Side-chain replacements in a minibinder against a Flavobacteriales TPM domain-containing protein

The binder covers an exposed strand edge and the flanking helices of a TPM domain-containing protein from Flavobacteriales. The third strand of the 69-residue minibinder pairs with that edge through backbone hydrogen bonds, placing side chains against the helices on either side. All structures and effects on binding described here are computed, not measured.

Target sequence: MPKNHLSENEMDTLVKTIHQTEECTSGEIRIHIDTEEAAIPAQKAMNIFHELGMHKTKERNAVLFYVHFHQKYLTIIGDEGIHQWVHQSFWDELHDEMTQKFAQERYFDALNDAVKKTGEQLQKYFPNTENKENELPNELSFS

Starting design: MIELEPEDWEDARFRAHLGYDENGEFRLLAVIPAEFSEAEREAVKKALEADGFKVEHEVAAYTRRWKDR

The predicted pose of the binder on its target:
């Protein structure tokens, strides 16, 4: 059972939060928690983005939260479609909020709040209530 | 390929070109500091394509090593 600072109930809640957020948008949000040593975590995050199929959204609006708790890296990747609307300041603020909570050992709150804030932007710029069938798998994944 | 120095990965904002290298493997092709213009990013893409890479995506990223207390 993965013990990446999240209980089973917290992991289940994160998956539900992602699902609920995605019901009203064509955007996709994924969380990946890495427990393997990474020489350059950001490069590994880019590989994970591809492995999860996040580059396949029609509107280029997938967002990945890559976290390596042991090495203490957070990498946020936003595809160009969503990036052009929210700009760098959104990612900066989100990253700061998340890592402040990580430093306080508030791991679930950091991730869950980040999903909700990102979801609000995706719902604003990419509203989609007609088709909910194209969800990517692995809302929360581990390596 | 544009690469950051190792210490810069501790706190970096960047755009990245992702795609296929000369051997057909999908990978990170270029890391471009966030302050580069769209024209400068496009020039990097064109240079990669001229060298035989297939540039498929551009994403924005922020990576940082946080500190515990």
């Amino acid at each position: 059972m993965p013990k990446n600072h999240l209980s089973e109930n917290e992991m289940d809640t994160l998956v539900k939060t992602i699902h609920q957020t995605e019901e009203c948008t064509s955007g996709e949000i994924r969380i990946h928690i890495d427990t393997e040593e990474a020489a350059i975590p950001a490069q590994k995050a880019m590989n994970i983005f591809h492995e999860l199929g996040m580059h396949k959204t029609k509107e280029r609006n997938a967002v990945l939260f890559y976290v390596h708790f042991h090495q203490k890296y957070l990498t946020i990747i936003g595809d160009e479609g969503i990036h052009q609307w929210v700009h760098q300041s959104f990612w900066d603020e989100l990253h700061d909020e998340m890592t402040q909570k990580f430093a306080q050992e508030r791991y679930f709150d950091a991730l869950n709040d980040a999903v909700k804030k990102t979801g609000e932007q995706l719902q604003k710029y990419f509203p989609n209530t007609e088709n909910k069938e194209n969800e990517l798998p692995n809302e929360l994944s581990f390596s | 390929m544009i690469e950051l120095e190792p210490e810069d990965w501790e706190d970096a904002r960047f755009r990245a070109h992702l795609g296929y290298d000369e051997n057909g493997e999908f990978r990170l092709l270029a890391v471009i500091p966030a302050e580069f213009s769209e024209a400068e990013r496009e020039a990097v893409k064109k240079a990669l394509e001229a060298d035989g890479f297939k540039v498929e995506h551009e994403v924005a990223a922020y990576t940082r090593r946080w500190k515990d207390r």

Trial 1 combines V59E, R64V and K67M, and predicted binding is greatly reduced. In the starting design, V59 rests against target M46, F49, I77 and D79, R64 forms a salt bridge with target D96, and K67 only grazes the surface. The variant cannot be placed reliably. A carboxylate in the largely nonpolar site around position 59 is a plausible cause, but is not tested alone.

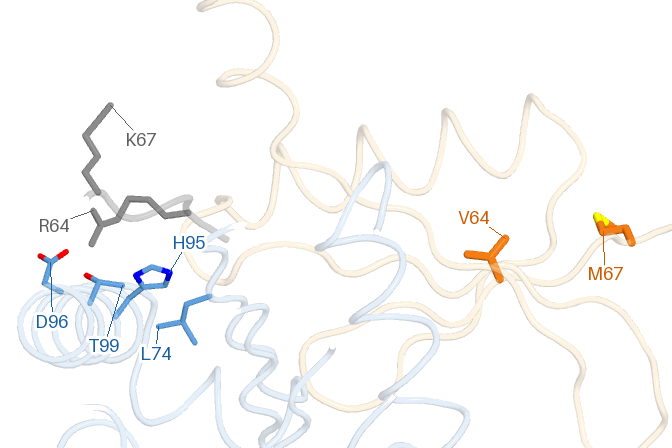
R64V and K67M laid onto the earlier pose, with old side chains in gray, new ones in orange and target L74, H95, D96 and T99 in blue. Here and below, any dashes link polar atoms that lie close in one sampled model; some don't hold up in repeat predictions, and the text doesn't count them.

In trial 2, W66S is predicted to be strongly deleterious. The tryptophan lies among target V67, F69, K72, Y73, L74, T99 and F102. Serine keeps no stable contact, the binder shifts, and neighboring R64 and R65 each lose a hydrogen bond to the target. The large ring probably anchors this end of the paired strand.

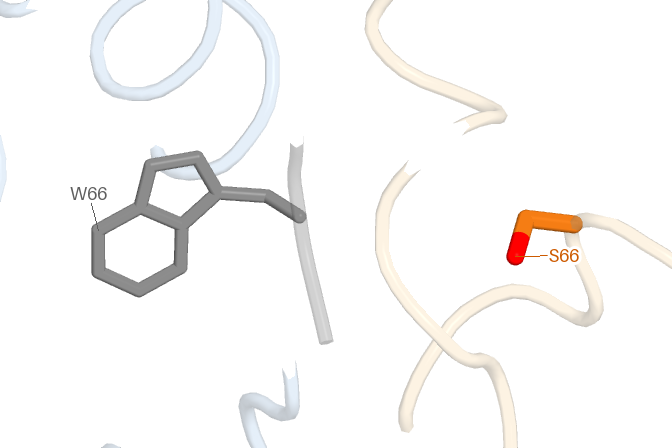
W66S with the old binder laid onto the new pose and no target residue near enough to draw.

Trial 3 introduces R13Y, A34S and H57E, and the variant is predicted to bind much more weakly. Beforehand, R13 pairs with target D92, H57 hydrogen-bonds to target H55 and R60, and A34 is peripheral. No dependable pose emerges afterward, so the loss of either polar anchor could be responsible.

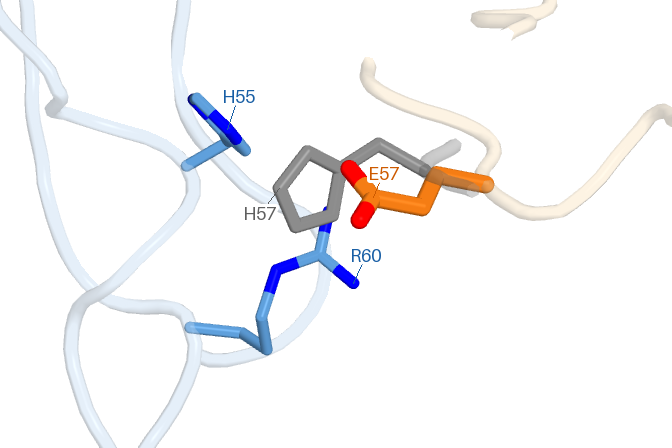
H57E with target H55 and R60.

T63K, in trial 4, sharply reduces predicted binding. Threonine fits against target A42 and hydrogen-bonds to target T75, whereas the lysine variant has no reliable placement. This site in the middle of the strand pairing appears to suit a long, charged side chain poorly.

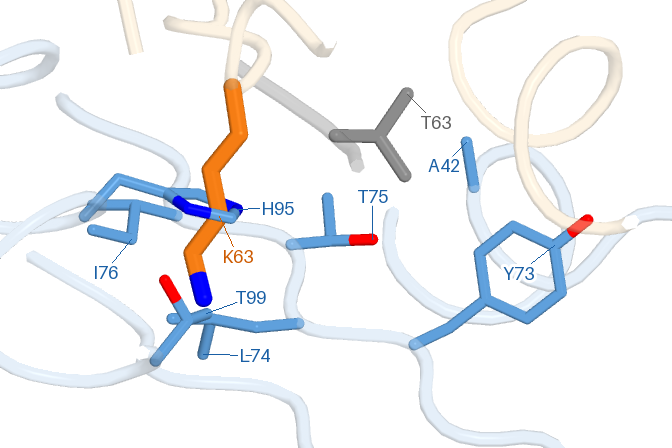
T63K laid onto the earlier pose, with target residues including A42, Y73 and T75.

Trial 5 makes R15N, A61L and Y62T, a set predicted to be highly deleterious. L61 reaches target M46 and I77, while binder F14 and V59 lose contact with M46. T62 gains target Q88 and W91 but gives up D92, and position 15 stays marginal. Leucine may crowd its neighbors away from the methionine, although any of the replacements could contribute.

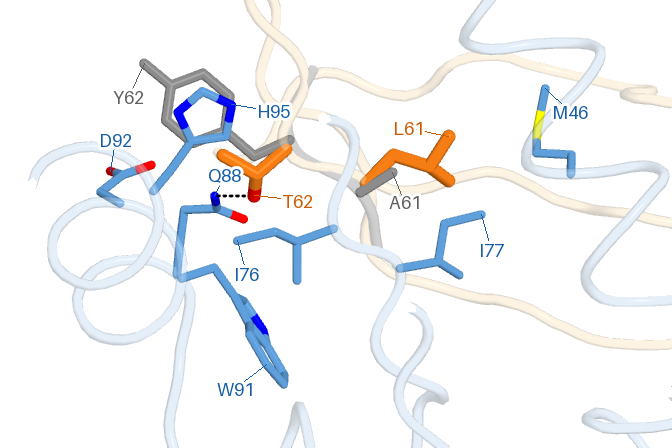
Y62T and A61L with target residues including M46, I77, Q88, W91 and D92.

With R15E alone in trial 6, predicted binding is greatly reduced. Arginine only brushes target E80 and H83, and glutamate makes no lasting contact, so direct contacts do not explain a loss this large. Reversing the charge near acidic E80 may be unfavorable even at a distance.

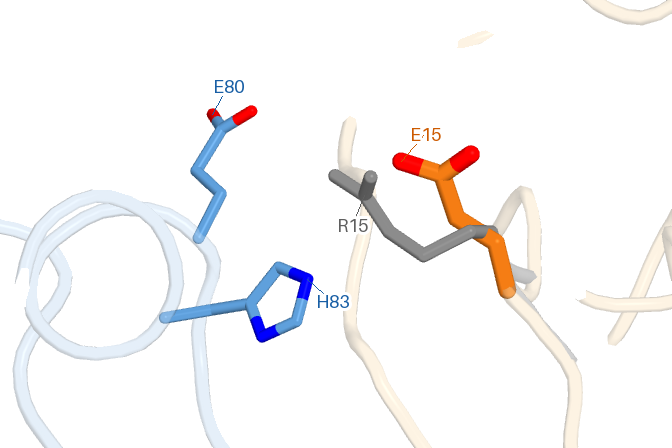
R15E with target E80 and H83.

Trial 7 tests Y62R, and predicted binding is improved. Like tyrosine, arginine keeps the backbone hydrogen bond to target I76 and lies against D92 and H95. It adds contact with target W91 and a salt bridge to D92, while binder A34 and A61 engage target Q88. A long side chain with a positive tip seems well matched to this aromatic and acidic helix face. Y62R is carried forward in the best design so far.

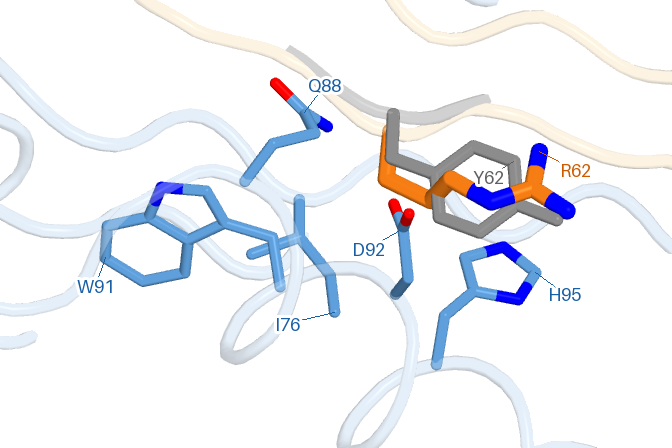
Y62R with target I76, Q88, W91, D92 and H95.

In trial 8, E22K is predicted to be neutral. Neither side chain at this loop position makes a persistent contact with the target, which probably explains why the charge reversal is tolerated. It is not retained.

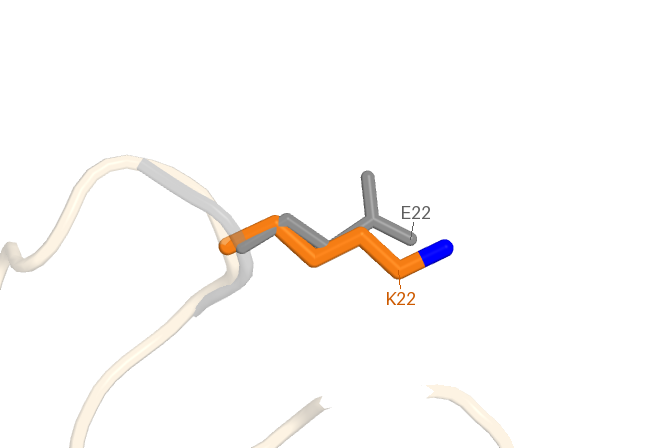
E22K, with no target residue near enough to draw.

Trial 9 combines T63L, W66Y and D68Q, giving a variant predicted to bind more weakly. L63 spreads onto target P41 and Y73 but loses the hydrogen bond to T75. Y66 keeps most of the tryptophan's contacts without reaching target F69. Q68 trades a salt bridge with target K72 for a hydrogen bond to Y107. Each replacement gives something up, and their costs cannot be separated.

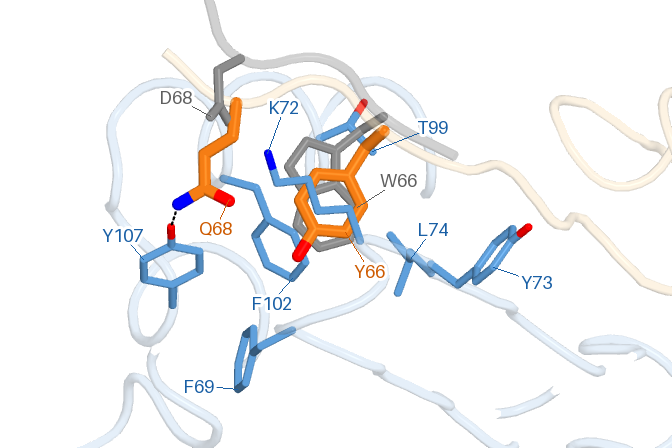
W66Y and D68Q with target residues including F69, K72, F102 and Y107.

Trial 10 brings together L28V, F36A and K67P, and the design is predicted to bind more tightly. V28 keeps target M46 but releases Q43, position 36 remains off the interface, and P67 only skims it. Elsewhere, binder W9 gains target Q43 and M46 and binder F14 regains target A42, although binder V59 loses M46. The aromatic side chains may settle better against this helix, but no single replacement can be credited. All three join Y62R in the best design so far.

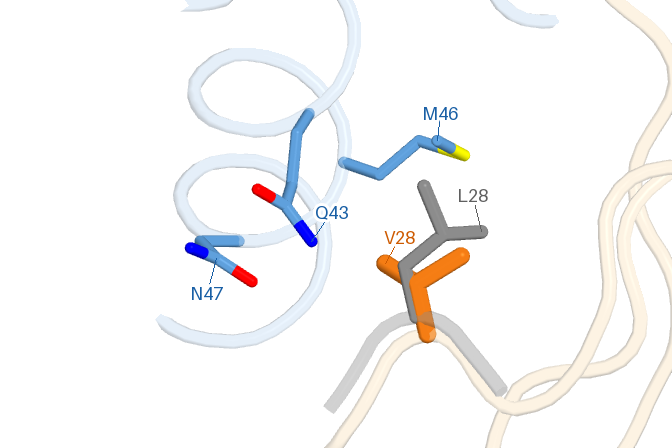
L28V with target Q43, M46 and N47.

R65M leaves predicted binding essentially unchanged in trial 11 and is not kept. Methionine loses arginine's hydrogen bond to the backbone of target Q71 but still lies along K72 and Y73. The aliphatic part of the side chain appears sufficient here.

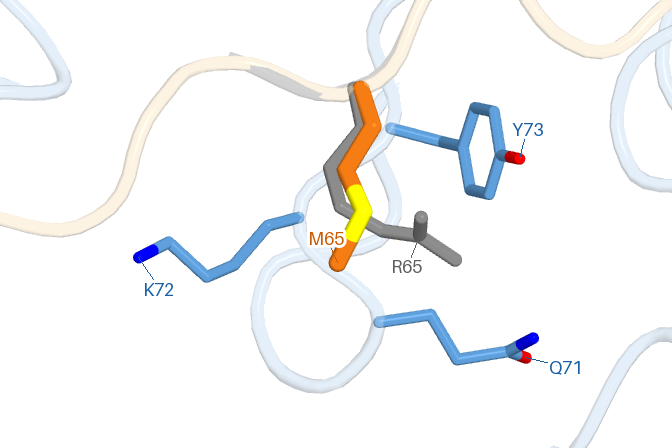
R65M with target Q71, K72 and Y73.

In trial 12, L18V, V31L and E56A are together predicted to be strongly deleterious. Shortening L18 removes its contact with target M46, and the faint contacts of positions 31 and 56 disappear. Binder W9 also loses target A42, Q43 and M46. Disrupted packing on this helix likely outweighs the contacts gained by binder V59 and A61.

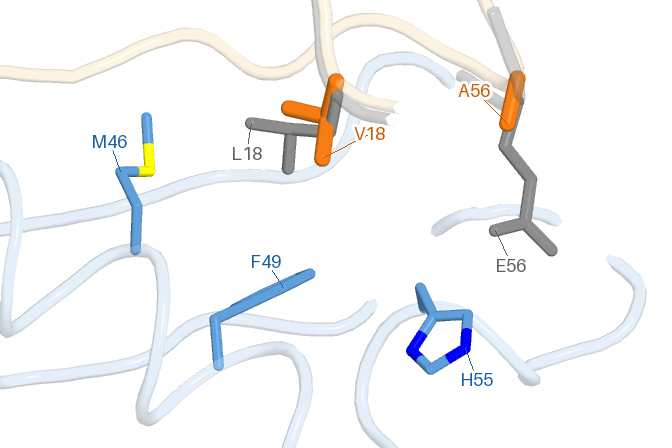
L18V and E56A with target M46, F49 and H55.

Trial 13 makes E3V, V28P and A36E, with predicted binding about unchanged. Positions 3 and 36 lie in loops without stable target contacts, and proline preserves valine's contact with target M46 while adding Q43. Gains and losses elsewhere seem to balance, and the replacements are not adopted.

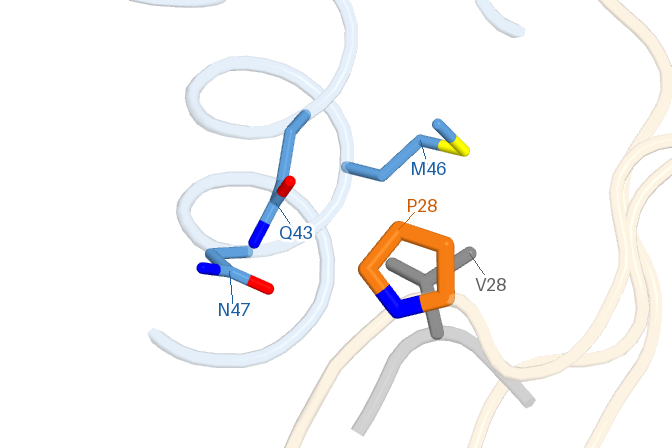
V28P with target Q43, M46 and N47.

F14I, F26Y and E58L reduce predicted binding in trial 14. I14 keeps target M46 but loses A42, and Y26 stays on target H50 while exchanging N47 for H55. L58 retains the backbone bond to target E80 and removes a negative charge beside it. Any electrostatic relief is apparently outweighed, perhaps by poorer packing, since binder W9 also loses target M46.

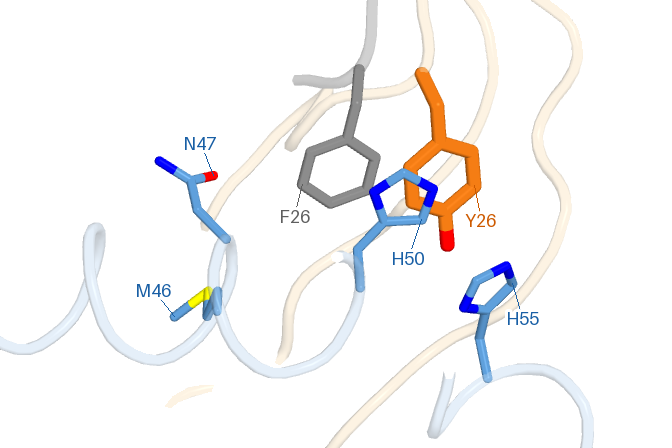
F26Y with target M46, N47, H50 and H55.

Trial 15 introduces A60I, R64N and P67I, and the variant is predicted to bind far more weakly. I60 extends to target W91, while position 67 remains peripheral. N64 keeps the backbone pairing but loses arginine's packing against target H95, its salt bridge to D96 and its hydrogen bond to T99. Added bulk at position 60 and lost reach at position 64 are both possible causes.

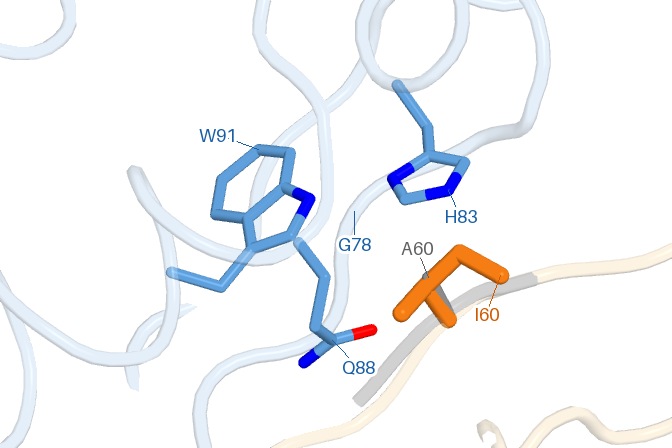
A60I with target G78, H83, Q88 and W91.

In trial 16, H57D, R62K and R65V greatly reduce predicted binding. D57 gains a salt bridge with target R60 but sits close to acidic D79. K62 covers the same target residues as arginine without the salt bridge to D92, so a positive charge alone may not suffice. V65 loses the hydrogen bond to target Q71, a loss tolerated in trial 11, which points tentatively to the other two replacements.

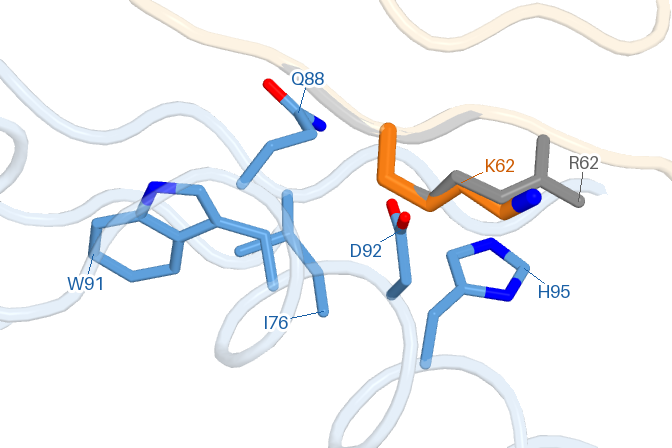
R62K with target I76, Q88, W91, D92 and H95.

Trial 17 combines V28L, H57Y and T63S, which are predicted to be neutral overall and are not carried forward. L28 contacts target Q43 in place of M46. Y57 keeps target H55 and R60 and adds F49 and a hydrogen bond to H50. S63 loses target A42 but preserves the hydrogen bond to T75. A ring at position 57 and a small hydroxyl side chain at position 63 may conserve what these sites need.

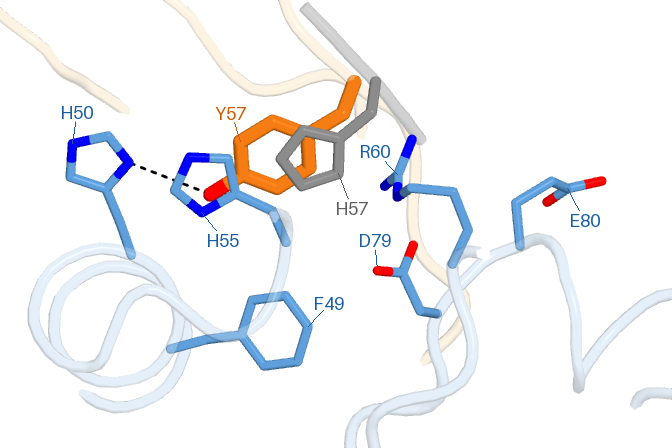
H57Y with target residues including F49, H50, H55 and R60.

With E10K, R64M and R65Q in trial 18, predicted binding is about unchanged, and the best design so far stands. K10 loses the hydrogen bond to target Y73, while Q65 reproduces arginine's contacts. M64 gives up the polar links to target D96 and T99 but still lies against H95. Unless the other replacements compensate, that packing seems to matter more than the salt bridge.

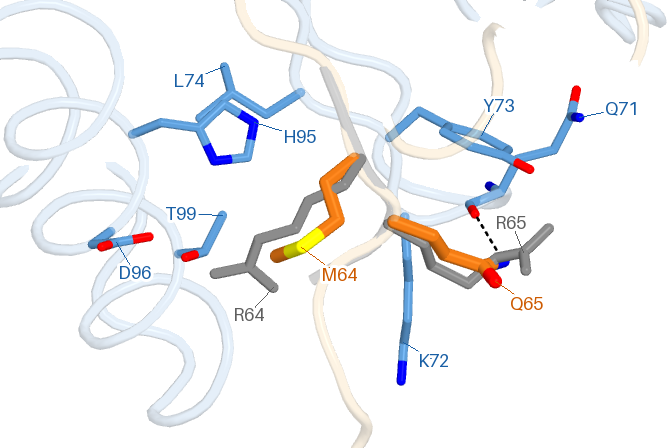
R64M and R65Q with target residues including Q71, Y73, H95, D96 and T99.

The best design overall is that of trial 10, which carries L28V, F36A, Y62R and K67P and is predicted to bind much more tightly than the starting design.

Final design: MIELEPEDWEDARFRAHLGYDENGEFRVLAVIPAEASEAEREAVKKALEADGFKVEHEVAARTRRWPDR

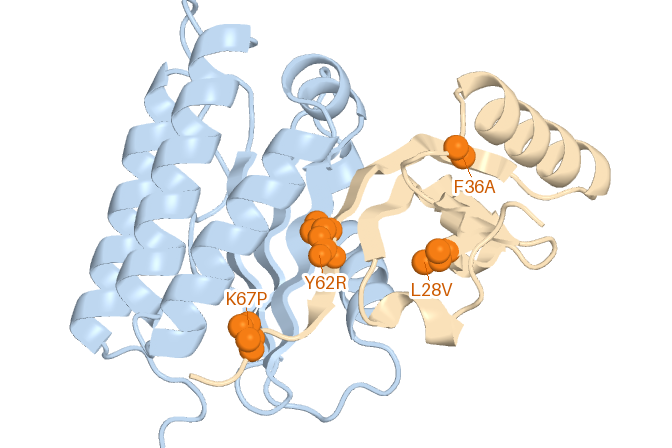
The final complex, with the target in pale blue, the binder in pale orange and the side chains from L28V, F36A, Y62R and K67P as orange spheres.

The predictions favor a binder whose backbone, at alternate positions from 58 to 66, pairs with target E80, G78, I76, L74 and K72. Single replacements give the firmest guidance on side chains. They favor tryptophan at 66 for the hydrophobic site around target F69 and F102, arginine at 62 for target W91 and D92, threonine over lysine at 63, and arginine over glutamate at 15. Combined replacements suggest, less firmly, keeping binder W9, F14 and L18 around target M46, together with a ring at 57, a nonpolar residue at 59, small residues at 60 and 61, a small hydroxyl side chain at 63 and a long one at 64.

Binder positions 3, 22, 28, 36 and 65 appear tolerant of change. The clearest things to avoid are a small polar residue at 66, a long charged one at 63 and a negative charge at 15. Acidic residues at 57 or 59, near target D79, also look unfavorable, though they are seen only alongside other replacements.